# Editing a minibinder against a Phnomibacter LEA-2 protein

The target is the late embryogenesis abundant protein LEA-2 subgroup domain-containing protein from Phnomibacter.

Target sequence: MQKLVNIATLLLLLTACKAPQALQYNSIGAIQVQSIDMQTTDGIVDISFYNPNAFEVQLNRVEAVLSINNQPAGKANMDTLIAMTGLTNSTLPVRIQLNNQLLLGQSMQLLLGGSIPYQIEGFAMAGKKKPRWKIPFSQQGAFTRQMLEKLFR

Starting minibinder: SREERRQLREALRHLRDLLELLARRLERDPSPRARRMLRQAREDIREVDRIVRALDAGGDLADLIERMYPVAPHVMYAAMVLAAQEAAAQ

Predicted structure:
């Protein structure tokens, strides 16, 4: 018992000093809709993040896919190198492209069935000096007819 | 079937309620795009009312469902435009 506790304590000390912390999402900032019609929506979304590490994090690639009813319906990307200063908020300009024709093809399910499930999956490339870490992310939810009712009020 | 007809009538009622909310929302916006969407919403309300009357008169369900199809994308497009405006106002 004594030897195992001593080894576990030493291992905890080794891991506590250098673990990088994940970037923290703050908010969606400015949205610039470049075009919207029956086929596509194109735009740029400013997303605010906080770097909780004391060191600079370089981020140079964000890629994400929006799926609706398990079908790819849109994508987001950022290919600009962003140097995120330690312990500071930063804004990332993310380009979005939505397939409105596919989204509109799901409209009957939303209006008649009340909801449509969605999922966002993607990754970012990040690192201290070089973007060596692939950081996956995912989120899911549902669009509801009640959301439309609120929007139209 | 009777159940299918009842379900379609309820769907048309919900769609009409959404179109009325949308029209009232668009009436507050003088922009050319909002005026075009408002004209479309009003046309869609009239079409929904015609479909309801045909349904009550015993019309063919498949034909009436097909007539309803173009209305739903109009509502969703308007939702996308209005959602983008709300986000930009943040």

Nothing here was measured: every structure and every effect on binding is a computed prediction.

1. L18F+L22F — predicted call: far worse than the start. On the binder's first helix, Leu18 nestles among target Arg145, Leu148, Glu149 and Phe152, while Leu22 leans on that same Phe152. With both replaced, no reliable binding arrangement emerges. Two rigid rings may be too bulky here, though neither edit can be singled out. The starting sequence remains the working design.

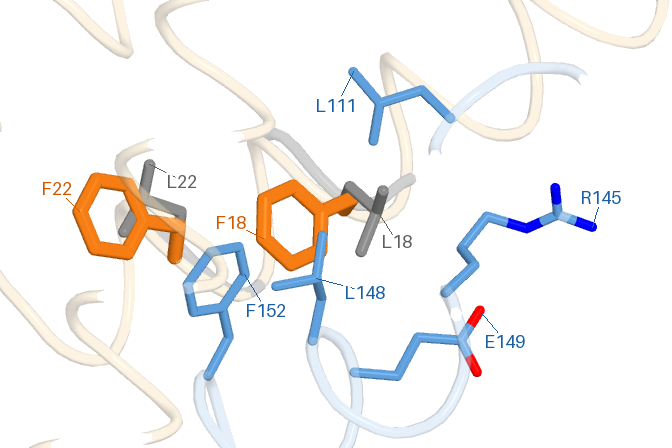
L18F+L22F laid onto the earlier pose, with old side chains in gray, new ones in orange, and target Leu111, Arg145, Leu148, Glu149 and Phe152 in blue. In every panel, a dashed line is a polar contact in that particular model; the text follows the consensus of the predictions, so the two can differ.

2. What H14F produces is essentially unaltered predicted binding. Binder His14, on the first helix, rests against target Arg145, and phenylalanine reaches Glu149 as well. Meanwhile, binder Leu18 loses target Arg145, and binder Arg28 loses its hydrogen bond to the backbone of target Arg153. The gain and losses may cancel, and His14 stays.

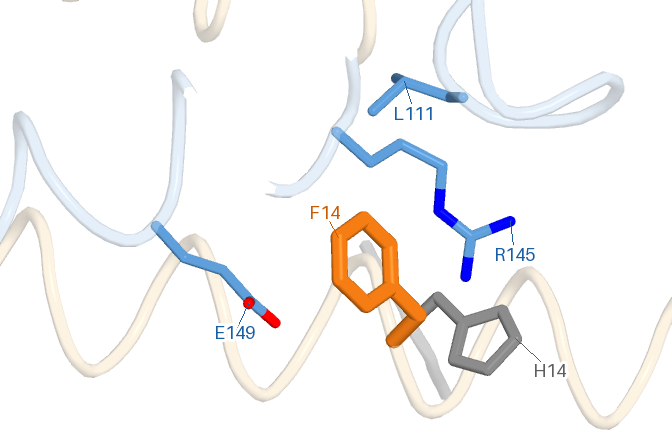
H14F beside target Leu111, Arg145 and Glu149.

3. If the binder takes on Y69E, its engagement with the target will likely be enhanced. This third-helix position touches target Met108 as either tyrosine or glutamate, and binder Met80 loses its contact with target Asn100. Glutamate is smaller and generally suits helices, but the contacts do not explain the gain. Y69E enters the working design.

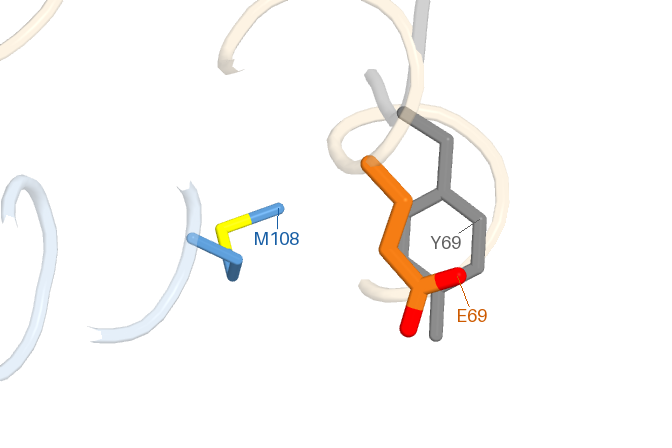
Y69E beside target Met108.

4. Taken as a pair, P70V+V71I appears to favor binding in the prediction. Neither third-helix position makes lasting contact with the target, before or after. Elsewhere, binder Met68, Met76 and Met80 pick up target Leu111, Leu103 and Asn100 respectively, while binder Ala72 lets go of Leu111. The effect may be indirect, through a change in how the helix sits. Both edits are kept, their separate contributions unknown.

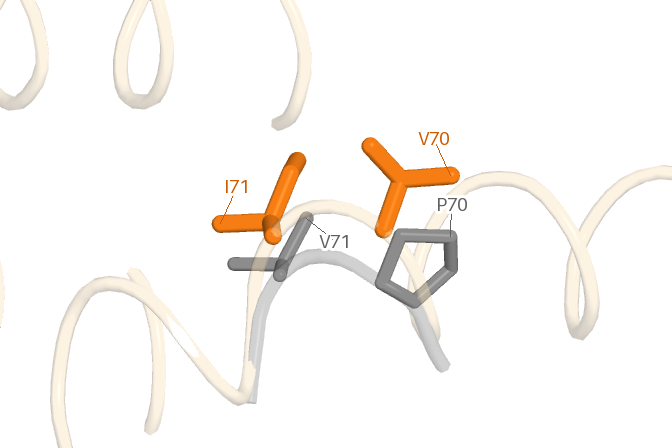
P70V+V71I, with no target residue near enough to draw.

5. L15F+P73N — predicted call: worse. Binder Leu15 touches target Leu111, and phenylalanine adds Met108. Binder Pro73 only grazes target Leu104 and Ser107, whereas asparagine hydrogen-bonds to Ser107. However, binder Leu18 loses target Arg145 and Leu148, and binder Met68 loses target Leu111, which binder Val75 now touches. The new contacts may come at the expense of more useful packing. Neither edit is kept.

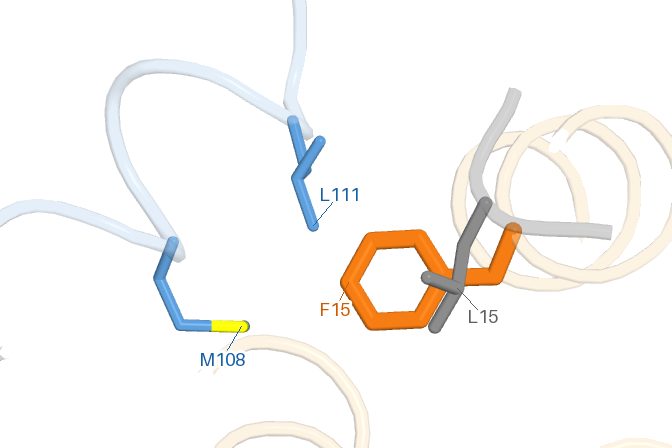
L15F beside target Met108 and Leu111.

6. What Q7E+A83Y produces is about the same predicted binding. Binder position 7 has no consistent target partner as either glutamine or glutamate. Near the end of the third helix, tyrosine keeps Ala83's contact with target Leu151 and extends to target Ile31. There seems to be room for a ring, but the pair brings no clear benefit and is set aside.

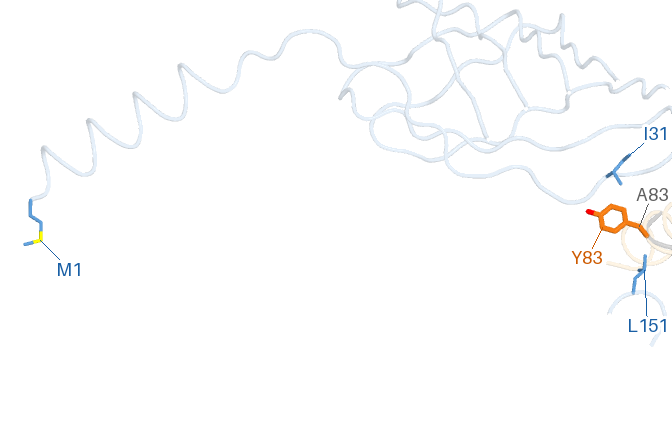
A83Y beside target Met1, Ile31 and Leu151.

7. If the binder takes on R25E+E86D, its engagement will likely be severely impaired. Binder Arg25 lies against target Phe152 and binder Glu86 against target Leu151, and neither replacement holds a stable contact. Binder Tyr77 gains target Leu104, but binder Leu15 loses target Leu111 and binder Leu18 loses target Arg145 and Leu148. The charge reversal, the shorter acid or both could be responsible. The pair is dropped.

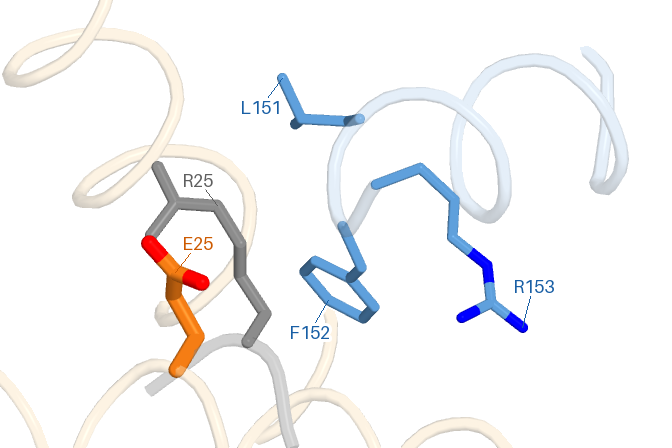
R25E beside target Leu151, Phe152 and Arg153.

8. Taken together, M68L+Y77V appears to disfavor modelled binding. On the third helix, Met68 spans target Met108 and Leu111, while leucine reaches only Met108. Binder Tyr77 lies against the target loop at Asp37 and Met38, and valine trades these for Leu104. Both replacements are shorter, so lost reach is a plausible cause at either position. Neither is carried forward.

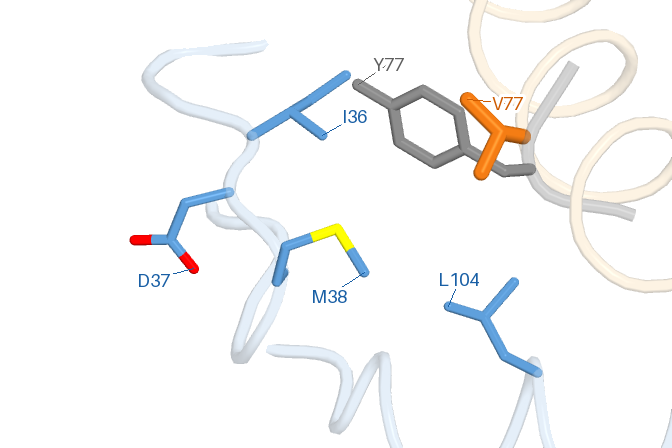
Y77V beside target Ile36, Asp37, Met38 and Leu104.

9. R25I — predicted call: far worse. Isoleucine still touches target Phe152, as arginine does, yet binder Leu15 again loses target Leu111, and binder Leu18 loses target Arg145 and Leu148. Simply touching the ring is evidently not enough. Arginine's length or positive charge, which generally suits an aromatic neighbor, may help seat the first helix. Arg25 stays.

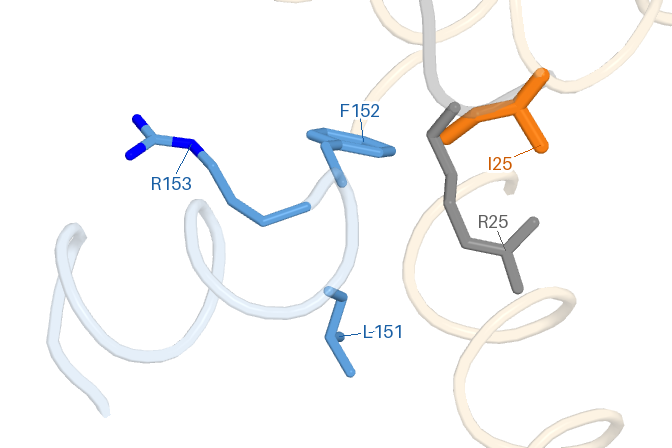
R25I beside target Leu151, Phe152 and Arg153.

10. What L82I+A88F produces is little change in expected binding. On the third helix, isoleucine meets target Leu151 and Phe152 just as Leu82 does, and position 88 only brushes target Ile31, even as phenylalanine. Binder Leu21 gains target Phe152. A conservative swap and a ring at the interface's edge seem to matter little, and the working design is unchanged.

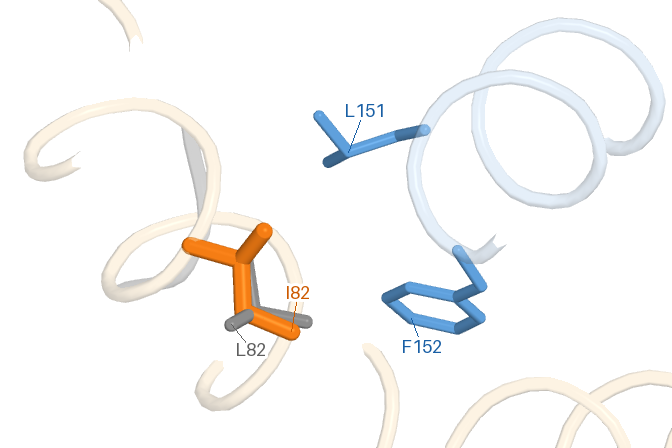
L82I beside target Leu151 and Phe152.

11. With L18F+E69D, the binder's engagement will likely be impaired. Phenylalanine keeps the partners of binder Leu18 and adds target Leu111, while the shorter Asp69 nearly loses target Met108. Binder Leu15 and Met68 both lose target Leu111, and binder Leu21 moves from target Glu149 to Phe152. The ring may displace its neighbors, which would fit design 1, but the aspartate could also contribute. Both edits are dropped.

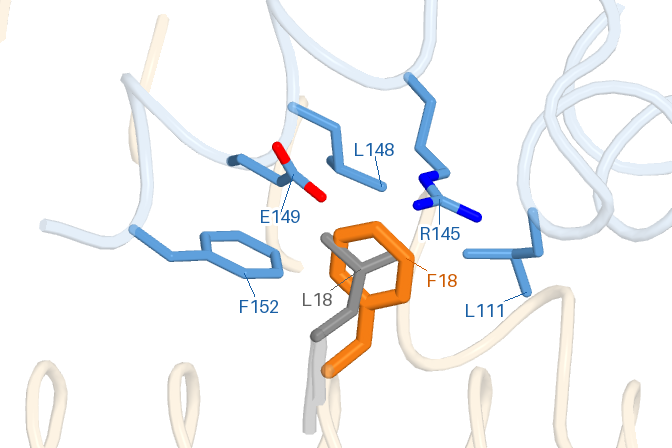
L18F beside target Leu111, Arg145, Leu148, Glu149 and Phe152.

12. Taken on its own, L18E appears to disfavor binding in the prediction. Of binder Leu18's partners, glutamate retains only target Glu149, placing two negative charges close together. Binder Leu15 and Met68 lose target Leu111, while binder Leu21 and Val75 find new contacts. Charge repulsion and lost hydrophobic packing against target Leu148 and Phe152 are the probable costs. Leu18 stays.

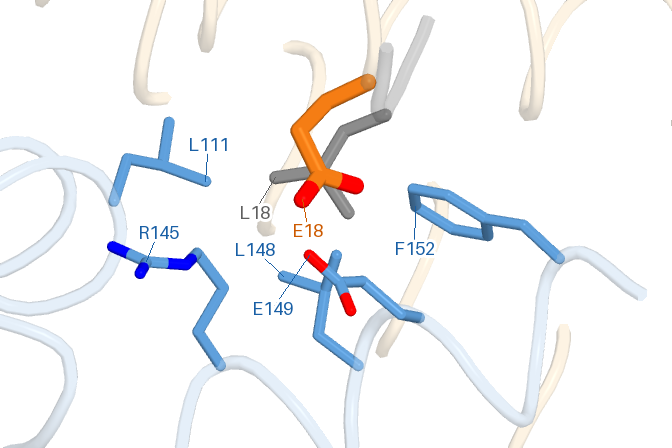
L18E beside target Leu111, Arg145, Leu148, Glu149 and Phe152.

13. E86D — predicted call: no real difference. Binder Glu86 rests on target Leu151, and aspartate, one carbon shorter, scarcely reaches it. That contact seems dispensable, which points to R25E as the main source of the large loss in design 7. The working design keeps Glu86.

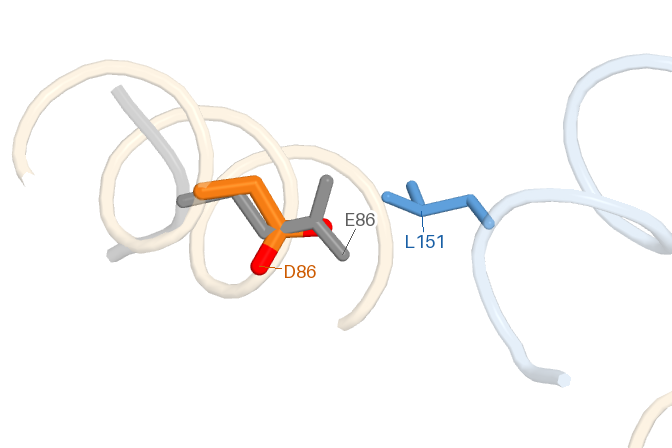
E86D beside target Leu151.

14. What P73L produces is tighter predicted binding. Where binder Pro73 skims target Leu104 and Ser107, leucine settles against Ile36, Asp37, Met38 and Leu104, bridging the target's strand and loop to one of its helices. The binder shifts: its Gln7 and Glu10 now meet target Leu112, and its Leu8 meets target Met108. In exchange, binder Met68, Glu69 and Ala72 give up packing against target Leu111, Met108 and Ser107 respectively. A larger hydrophobic side chain probably fills this space better, and P73L is kept.

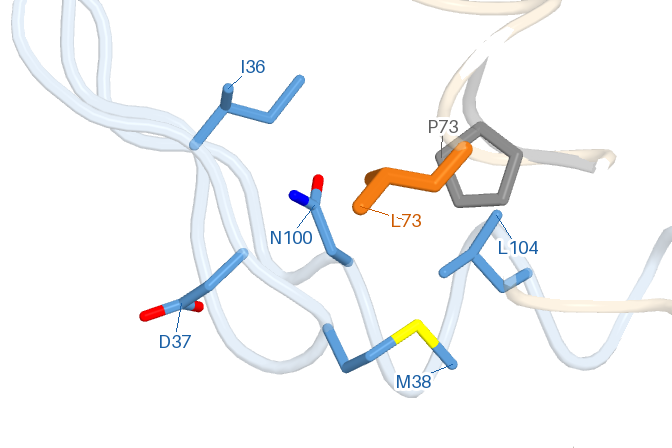
P73L beside target Ile36, Asp37, Met38, Asn100 and Leu104, with the old binder laid onto the new pose.

15. If the binder takes on L8E, its engagement will likely be greatly impaired. Binder Leu8 now sits against target Met108, which glutamate hardly reaches. Nearby, binder Gln7 and Glu10 lose target Leu112, and binder Ala11 loses target Leu111. A charge facing this greasy surface seems to loosen the beginning of the first helix. Leu8 stays.

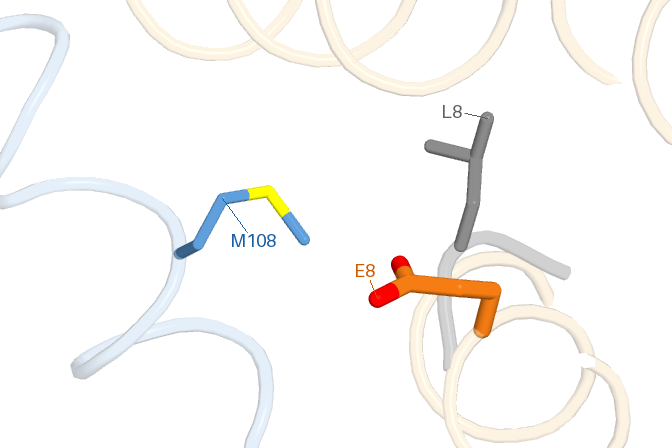
L8E beside target Met108.

16. On its own, A72Y appears to disfavor modelled binding. Binder Ala72 makes only glancing contact with target Leu104 and Ser107. Tyrosine presses against both, plus Leu110 and Leu111, and binder Met68 regains target Leu111. The added contacts do not explain the loss, although the ring may crowd the space between the helices. The edit is not kept.

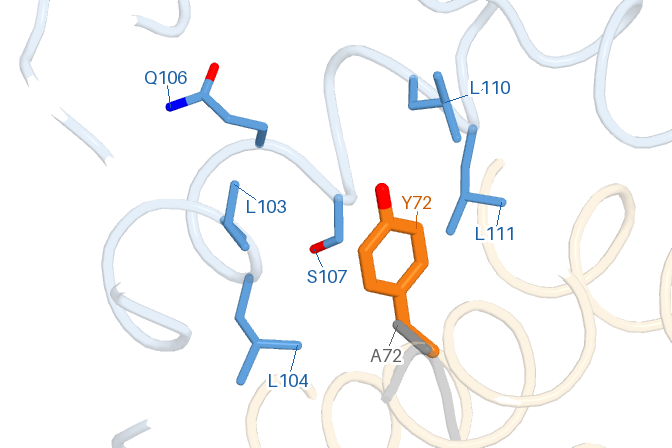
A72Y beside target Leu103, Leu104, Gln106, Ser107, Leu110 and Leu111.

The best design overall carries Y69E+P70V+V71I+P73L. It is predicted to be far better than the start, with a confidently modelled interface.

Final sequence: SREERRQLREALRHLRDLLELLARRLERDPSPRARRMLRQAREDIREVDRIVRALDAGGDLADLIERMEVIALHVMYAAMVLAAQEAAAQ

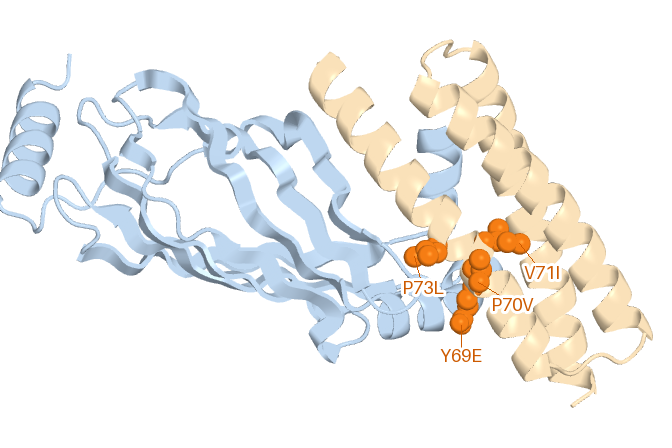
The final complex, with the target in pale blue, the binder in pale orange and the side chains changed by Y69E+P70V+V71I+P73L as orange spheres.

Against this target, the predictions favor largely hydrophobic packing from two binder helices. On the first, Leu8, Ala11 and Leu15 cover the target's Met108, Leu111 and Leu112. Binder Leu18, Leu22 and Arg25 gather around target Phe152, and binder Arg28 hydrogen-bonds to the backbone of target Arg153. Single edits give the clearest support for leucine at 8 and 18 and arginine at 25.

On the third helix, the predictions favor leucine at 73, reaching between target Ile36, Met38 and Leu104, with a small residue at 72. They also favor glutamate at 69 and the Val70 and Ile71 pair, for less obvious reasons. Binder Met68 and Tyr77 fare better than a shorter pair, while the edits tried at 14, 82, 83, 86 and 88 appear to be tolerated without gain.

The predictions argue against acidic side chains at binder positions 8 and 18, against replacing Arg25 with glutamate or isoleucine, and against a bulky ring at 72. Phenylalanine at 15, 18 or 22 is also suspect, though it was tried only in paired edits. Added contacts alone are a poor guide, especially when they come with lost packing between the first helix and the target.